Substitutions in a minibinder against Cmr5

The target is the CRISPR type III-B/RAMP module-associated protein Cmr5, from the TACK group.

Target sequence: MNEEEAKGLIGDTTVTAYRRVHEVIASVLDRVVMLKALRSDDKVTFQKILQELLIELSRALVLVKYQQARKQLFHCLAMKLASLVRATSRILRKSLDELNKNAQNYDDIVENVVNTLIRARTLLDALTTLVYMYGKKHGKRE

Starting binder sequence: MDEDQLEIFRQAISIFSLLIKSSKSGIAKGFLKAALKFLKQNKEYLSDKEAKEIFKKIKKKIKKLI

Here is the predicted structure of the unmutated complex.
């Protein structure tokens, strides 16, 4: 990605408008701290948290699309955020489905979920840095 | 590798490549350290040539900030 591509991605998005969406997405992804604190044999709690994360990711996707429709997020940035949320959701759904099938590879599934949330959070941080570099510093009315 | 995992990784790498080249003062030292950690944790997804070049550039930029 070059500077012109990054400016095109961010468009007229303000830092203030981005923060509304970032707060919701980051709060979901930061639940990885709870997953890392779980006992290694607490499958039932892990499955419950996965279900909650999937619901919250669905709500985050709706918020991204809503803010895009209201012109609060430039459409290219909204598509990037939606792609991040959807990819994360698909991986977590696959992991939950494997656990529901009484999979013998529980520890590998846990590691994959934890790594997915860390990777998604890192991509979110990269996008946030682009918004601070190229976004509007003063919120426009709207 | 899952296609969704690869998508997240490739998007992050594309942004890191820009941020490493940028001379703007908005890049935090903490972010570059997190990027290095991310690349180390995911080096199996890197092509050898691009991985080595990106790792070298990130390490060099972090050293300049210390």
């Amino acid at each position: 990605m070059n500077e012109e591509e990054a400016k095109g991605l961010i468009g007229d998005t303000t830092v203030t408008a981005y923060r509304r969406v970032h707060e919701v997405i980051a709060s979901v992804l930061d639940r990885v701290v709870m997953l890392k604190a779980l006992r290694s044999d607490d499958k039932v709690t892990f499955q419950k948290i996965l279900q909650e994360l999937l619901i919250e990711l669905s709500r985050a996707l709706v918020l991204v699309k809503y803010q895009q429709a209201r012109k609060q997020l430039f459409h290219c940035l909204a598509m990037k955020l939606a792609s991040l949320v959807r990819a994360t959701s698909r991986i977590l759904r696959k992991s939950l489905d494997e656990l529901n099938k009484n999979a013998q590879n529980y520890d590998d599934i846990v590691e994959n979920v934890v790594n997915t949330l860390i990777r998604a959070r890192t991509l979110l941080d990269a996008l946030t840095t682009l918004v601070y570099m190229y976004g509007k510093k003063h919120g426009k009315r709207e | 590798m899952d296609e969704d995992q690869l998508e997240i990784f490739r998007q992050a790498i594309s942004i890191f490549s820009l941020l490493i080249k940028s001379s703007k003062s908005g890049i935090a030292k903490g972010f570059l350290k997190a990027a290095l950690k991310f690349l180390k944790q995911n080096k199996e997804y890197l092509s050898d040539k691009e991985a080595k070049e990106i790792f070298k550039k990130i390490k060099k930029k972090i050293k300049k900030l210390i």

Nothing here is measured: every structure and every effect on binding is a model's prediction.

1. Problem: Is a binder carrying A12K, I15V and F38V predicted to be better than the starting design, worse, or tied? Solution: Worse. In helix 1, Lys12 adds contacts with the target's Arg119 and Thr122, bringing like charges together, while Val15 trades target Met1 and Leu130 for Lys80 and Leu123. In helix 2, Val38 loses the phenylalanine's packing against target Arg119 and Thr122. Any of these could be responsible. The starting design remains the incumbent, the best so far.

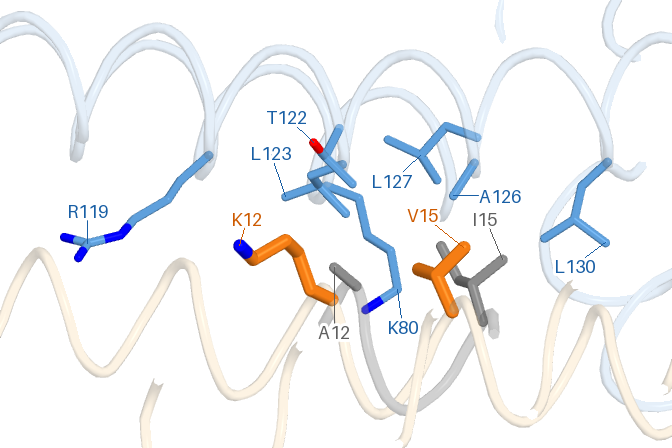
I15V and A12K near target Arg119, Thr122 and Leu123, with old side chains gray, new ones orange and target residues blue. Only one of the repeated predictions is pictured each time, with dashes for its possible hydrogen bonds; the discussion ignores those that don't recur across predictions.

2. Problem: Are Q11S, F31L and K64E harmful or helpful to the modelled complex? Solution: Helpful. Ser11 keeps its contact with the target's Leu123 and adds a hydrogen bond to Lys80. Leu31, in helix 2, retains target Asp125 and Ala126 and also reaches Thr129, perhaps fitting better than the flat ring. Position 64, in helix 3, has no lasting target contact either way. Credit cannot be divided, and all three enter the new incumbent.

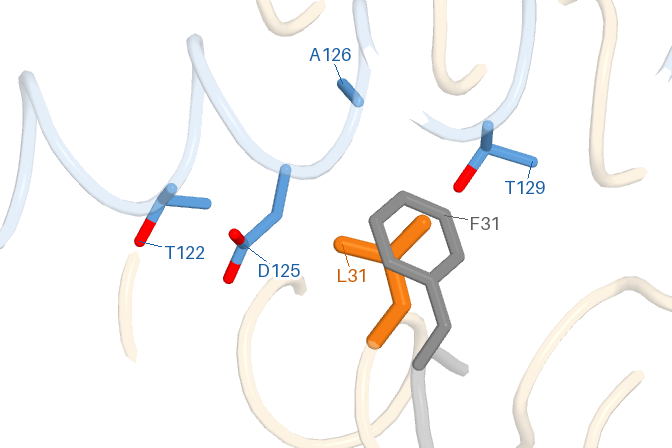
F31L beside target Thr122, Asp125, Ala126 and Thr129.

3. Problem: Is I15A bad news for predicted binding? Solution: Yes, it suffers badly. The binder's Ile15 sits against the target's Met1, Ala126, Leu127 and Leu130, a nonpolar patch that alanine only grazes. Shortening the side chain probably leaves a gap in the middle of the interface. Ile15 stays.

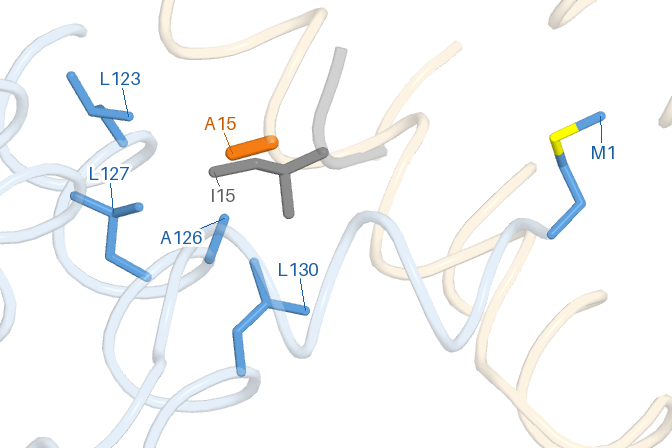
I15A among target Met1, Leu123, Ala126, Leu127 and Leu130.

4. Problem: Which word fits the L31G candidate's predicted binding, stronger or weaker? Solution: Weaker. Leu31 covers the target's Asp125, Ala126 and Thr129, whereas glycine just brushes Thr129. Lost packing is a likely cause, and glycine's flexibility may also loosen helix 2. The incumbent keeps leucine.

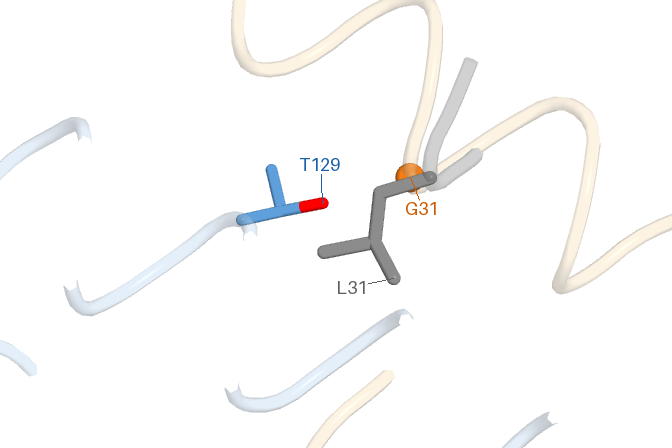
L31G near target Thr129, with the old binder laid onto the new pose.

5. Problem: Does A35M strengthen or weaken the modelled complex? Solution: It strengthens it greatly. Ala35, in helix 2, makes no consistent target contact, and methionine only skims the target's Thr122, too little to explain the gain. Elsewhere, binder Asp4 gains a salt bridge to target Lys94 and binder Ile15 meets target Leu123, though binder Ser11 loses its contacts. The longer side chain may improve how the binder's helices sit together. Met35 joins the incumbent.

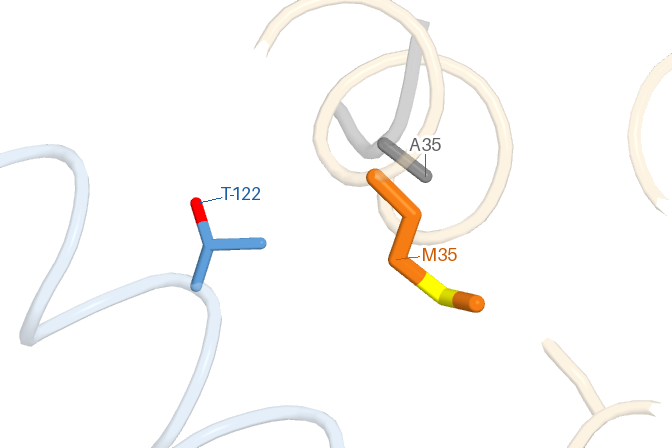
A35M next to target Thr122.

6. Problem: How does a candidate with F16L, S25A and A34R compare with the incumbent in predicted affinity? Solution: It falls far short. Phe16, in helix 1, rests on the target's Thr122 and Ala126, and leucine retains only Ala126. Arg34 exchanges alanine's packing on target Thr122 for a salt bridge with Asp125. Loop position 25 brushes target Met133 either way. Lost packing around Thr122 may outweigh the new charge pair, but no substitution is isolated. None is kept.

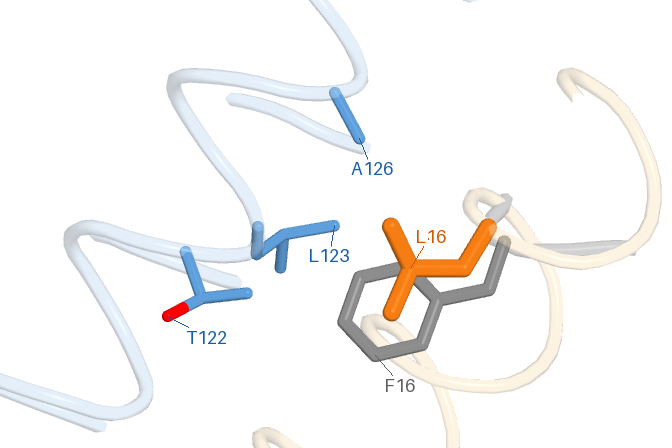
F16L beside target Thr122, Leu123 and Ala126.

7. Problem: Should F16L, K21S and K24E together be tagged better, worse or a tie in predicted binding? Solution: Far worse. Leu16 again loses the target's Thr122 and now scarcely reaches Ala126. Ser21 preserves the contact with target Asn2. Glu24, in the loop, still lies on target Met133 and Tyr134 but puts a negative charge near Glu3. Repulsion may contribute, and the recurrence of F16L casts suspicion on it without proof. The incumbent stands.

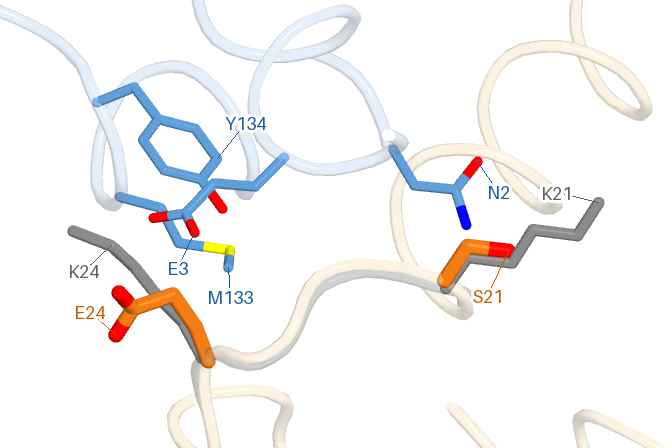
K24E and K21S near target Asn2, Glu3, Met133 and Tyr134.

8. Problem: Do D2E, L19K and K21M harm or help the modelled complex? Solution: They harm it severely. The binder cannot be placed reliably, so the new contacts are unknown. In the incumbent, Asp2 pairs with the target's Lys94, Lys21 touches target Asn2, and Leu19 nestles against target Ala126, Thr129, Leu130 and Met133. Putting a charge on that largely nonpolar surface makes L19K the likeliest cause, although it is not tested alone. All three are dropped.

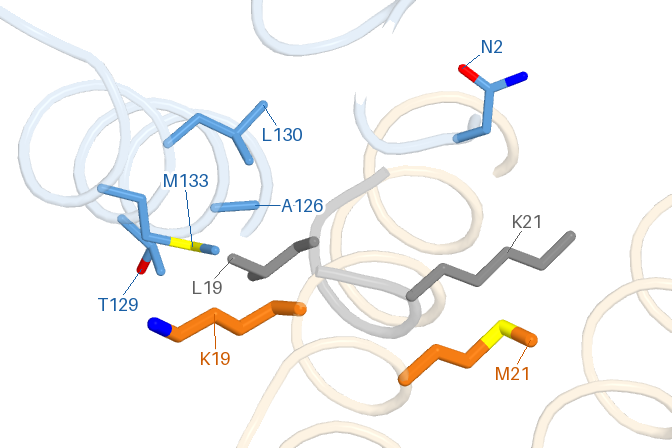
L19K and K21M with target Asn2, Ala126, Thr129, Leu130 and Met133.

9. Problem: Does K21R spell trouble for predicted binding? Solution: No, it is roughly neutral. Near the end of helix 1, arginine keeps lysine's contact with the target's Asn2 and adds a salt bridge to Glu5. Exposed charge pairs compete with water, which may be why this one brings no clear gain. Lys21 stays.

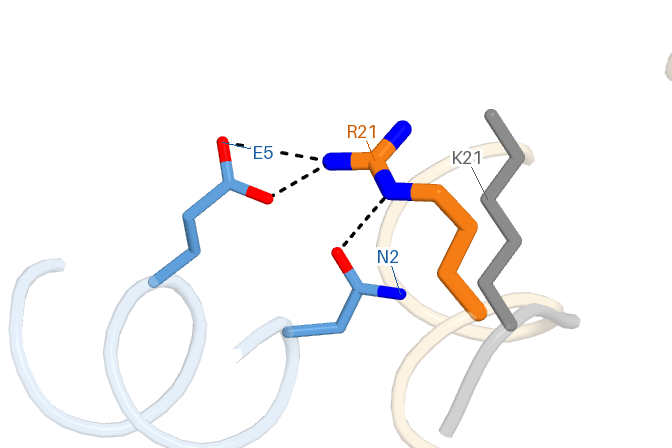
K21R beside target Asn2 and Glu5.

10. Problem: Is the E7V candidate expected to bind more strongly or more weakly? Solution: Neither; about equally. Valine gives up Glu7's hydrogen bond to the target's Ser83 and salt bridge to Arg90, but still lies against Ala87. Either those polar links are worth little, or binder Leu18 compensates with new packing on target Ala6, Leu9 and Leu130. Glu7 is retained.

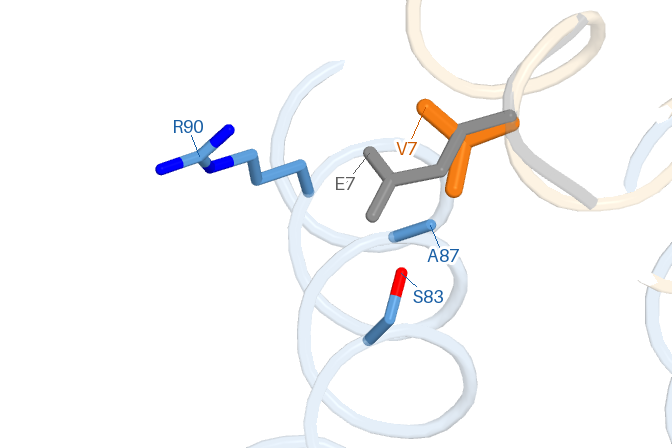
E7V with target Ser83, Ala87 and Arg90.

11. Problem: Does I8S strengthen or weaken the predicted complex? Solution: It weakens it sharply. Ile8, in helix 1, sits on the target's Ala87, and serine replaces that contact with a hydrogen bond to the backbone of Ser83. Nearby, binder Asp4 loses target Ile91 and Lys94, and binder Gln5 loses target Asn112. Isoleucine's nonpolar bulk apparently holds this end of the helix in place, so it stays.

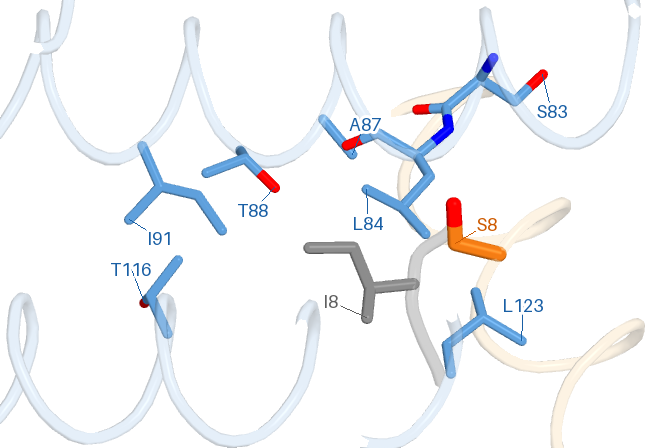
I8S near target Ser83, Leu84, Ala87 and Ile91.

12. Problem: How does predicted affinity with I15T, L18M and L19F compare with the incumbent's? Solution: It falls short. Thr15 still meets the target's Leu123, Ala126 and Leu127, but brings a hydroxyl to nonpolar neighbors. Met18 extends beyond target Glu5 to Ala6 and Leu9. Phe19 keeps target Thr129 and Leu130 while losing Ala126 and Met133. A poorer fit at 15 or 19 is plausible, though the effects cannot be separated. The candidate is set aside.

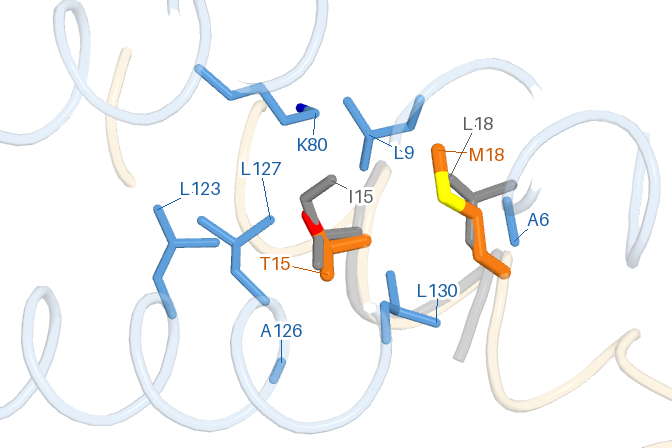
I15T and L18M near target Ala6, Leu9, Leu123, Ala126 and Leu127.

13. Problem: Which tag suits the I20V candidate's predicted binding: better, worse or tie? Solution: Better. Neither isoleucine nor valine at this helix 1 position makes a lasting target contact. Binder Leu18 picks up the target's Leu130, while binder Glu7 loses its salt bridge to target Arg90. The contacts offer no clear explanation, and the effect is presumably indirect. Val20 enters the incumbent.

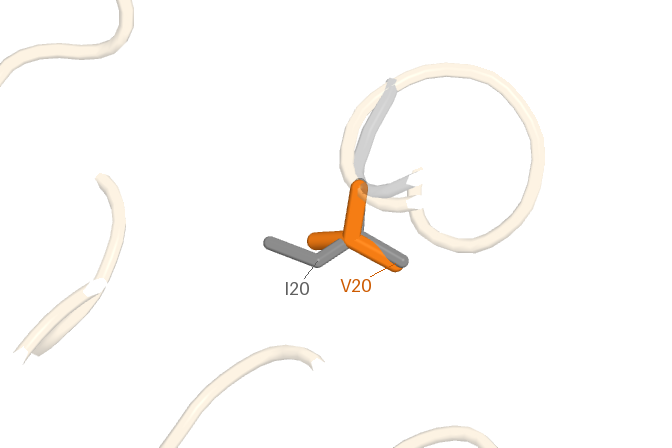
I20V, with no target residue close enough to be drawn.

14. Problem: Is S23A harmful or helpful to the modelled complex? Solution: Very harmful. Ser23, in the loop after helix 1, only brushes the target's Met1 and Glu3, and alanine loses even that. So faint a contact hardly accounts for the drop. The hydroxyl may help shape the loop, since serines often cap helix ends. Ser23 stays.

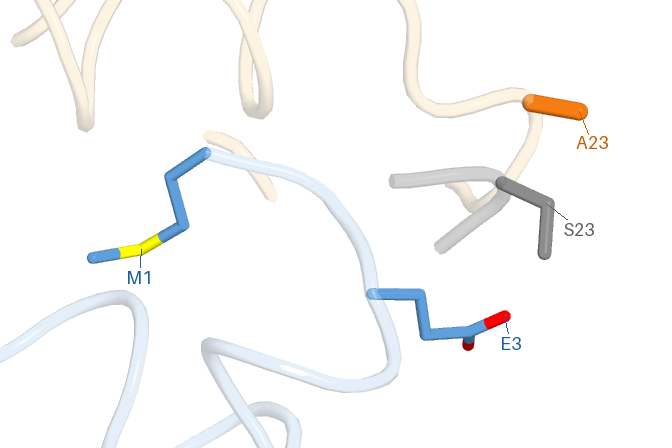
S23A near target Met1 and Glu3.

15. Problem: Is N42M bad news for predicted binding? Solution: Yes, binding suffers. Asn42, in helix 2, lightly touches the target's Arg119, while methionine makes no consistent target contact. Binder Lys21 also loses target Asn2, but other contacts appear, so the cause is unclear. A polar amide may simply suit the arginine's surroundings better. Asn42 is kept.

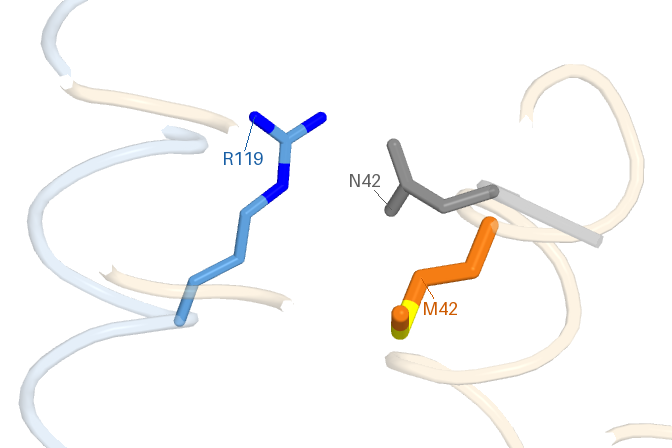
N42M near target Arg119.

16. Problem: With I8K, is predicted binding stronger or weaker? Solution: Much weaker. No dependable binding arrangement emerges. Lysine would put a charge where Ile8 packs on the target's Ala87, near Leu84 and Ile91. Together with I8S, this suggests that the site needs a nonpolar side chain. The incumbent is unchanged.

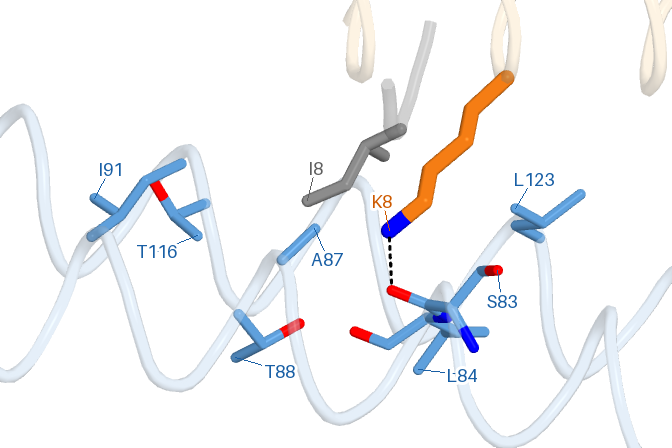
I8K with target Leu84, Ala87, Ile91 and Leu123.

17. Problem: Do D4E, Q5Y and I8V strengthen or weaken the modelled complex? Solution: They weaken it greatly. The binder shifts on the target. Glu4 keeps a salt bridge to target Arg90 but leaves Ala87, Ile91 and Lys94 for Ser83 and Arg86. Tyr5 retains target Ile91 but loses glutamine's hydrogen bonds to Asn112 and Thr116. Val8 slides from target Ala87 to Ser83. The start of helix 1 seems to depend on precise side-chain size, though no single substitution can be blamed. None is adopted.

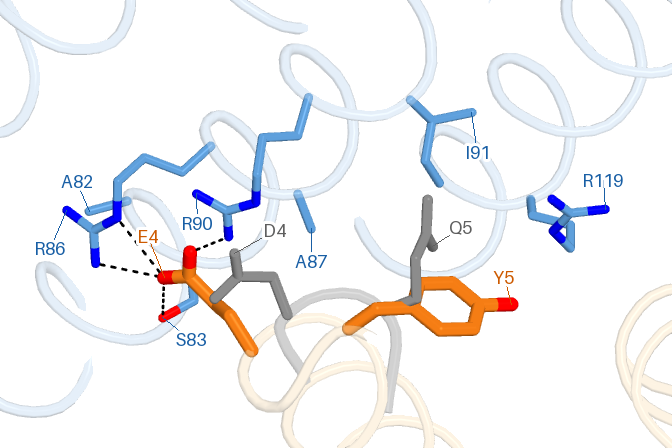
D4E and Q5Y near target Ser83, Arg86, Arg90 and Ile91, with the old binder laid onto the new pose.

18. Problem: How does the L18I candidate compare with the incumbent in expected affinity? Solution: It matches closely. Isoleucine preserves leucine's packing on the target's Glu5 and Leu130 and adds Ala6. The two are equally large and nonpolar, and this spot seems tolerant of the different branching. Leu18 remains.

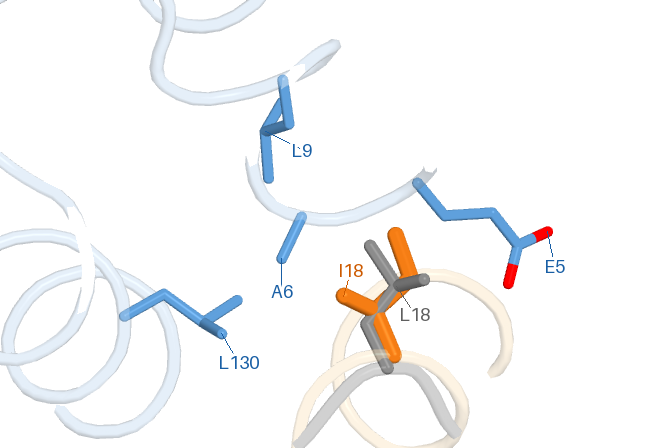
L18I among target Glu5, Ala6, Leu9 and Leu130.

19. Problem: With Val20 now in place, is K21R predicted to be better, worse or a tie? Solution: A tie. Arginine trades lysine's contact with the target's Asn2 for one with Met1, and this time forms no salt bridge to Glu5. The unchanged outcome suggests that the bridge matters little. Lys21 stays.

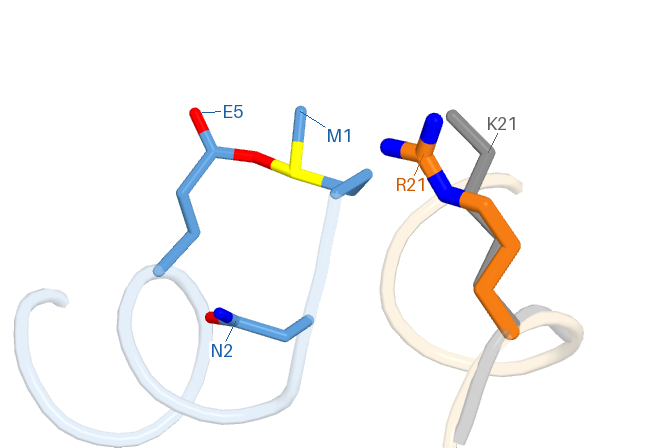
K21R near target Met1, Asn2 and Glu5.

The best design overall comes from candidate 13 and carries Q11S, I20V, F31L, A35M and K64E. It is predicted to bind far better than the starting design, with a confidently modelled interface.

Final binder sequence: MDEDQLEIFRSAISIFSLLVKSSKSGIAKGLLKAMLKFLKQNKEYLSDKEAKEIFKKIKKKIKELI

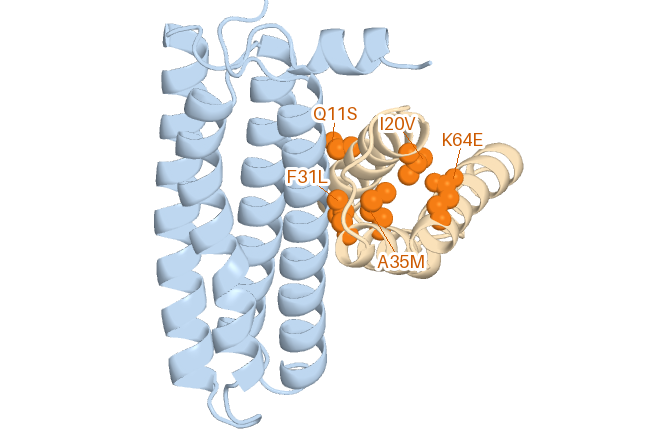
The final complex, with the target pale blue, the binder pale orange and side chains that differ from the start as orange spheres.

What does this target want from a binder? The predictions favor a nonpolar stripe along helix 1, with Ile8 on the target's Ala87 and Ile15 on its Leu123, Ala126 and Leu127. Candidates with several substitutions also suggest keeping the aromatic Phe16 on target Thr122 and Ala126, and the aliphatic Leu19 on target Ala126, Thr129, Leu130 and Met133. Polar contacts border this stripe: binder Asp4 pairs with target Arg90 and Lys94, and binder Gln5 hydrogen-bonds to target Asn112 and Thr116.

In helix 2, the predictions favor leucine over glycine at 31, beside target Asp125, and a polar Asn42 over methionine. They also favor Val20, Ser23 and Met35, which have little or no direct target contact. Binder positions 7, 18 and 21 tolerate valine, isoleucine and arginine respectively. The changes to avoid, by these predictions, are polar or charged side chains at 8, smaller ones at 15 and alanine at 23, and more tentatively a charge at 19 or an acidic residue at 24, near the target's Glu3.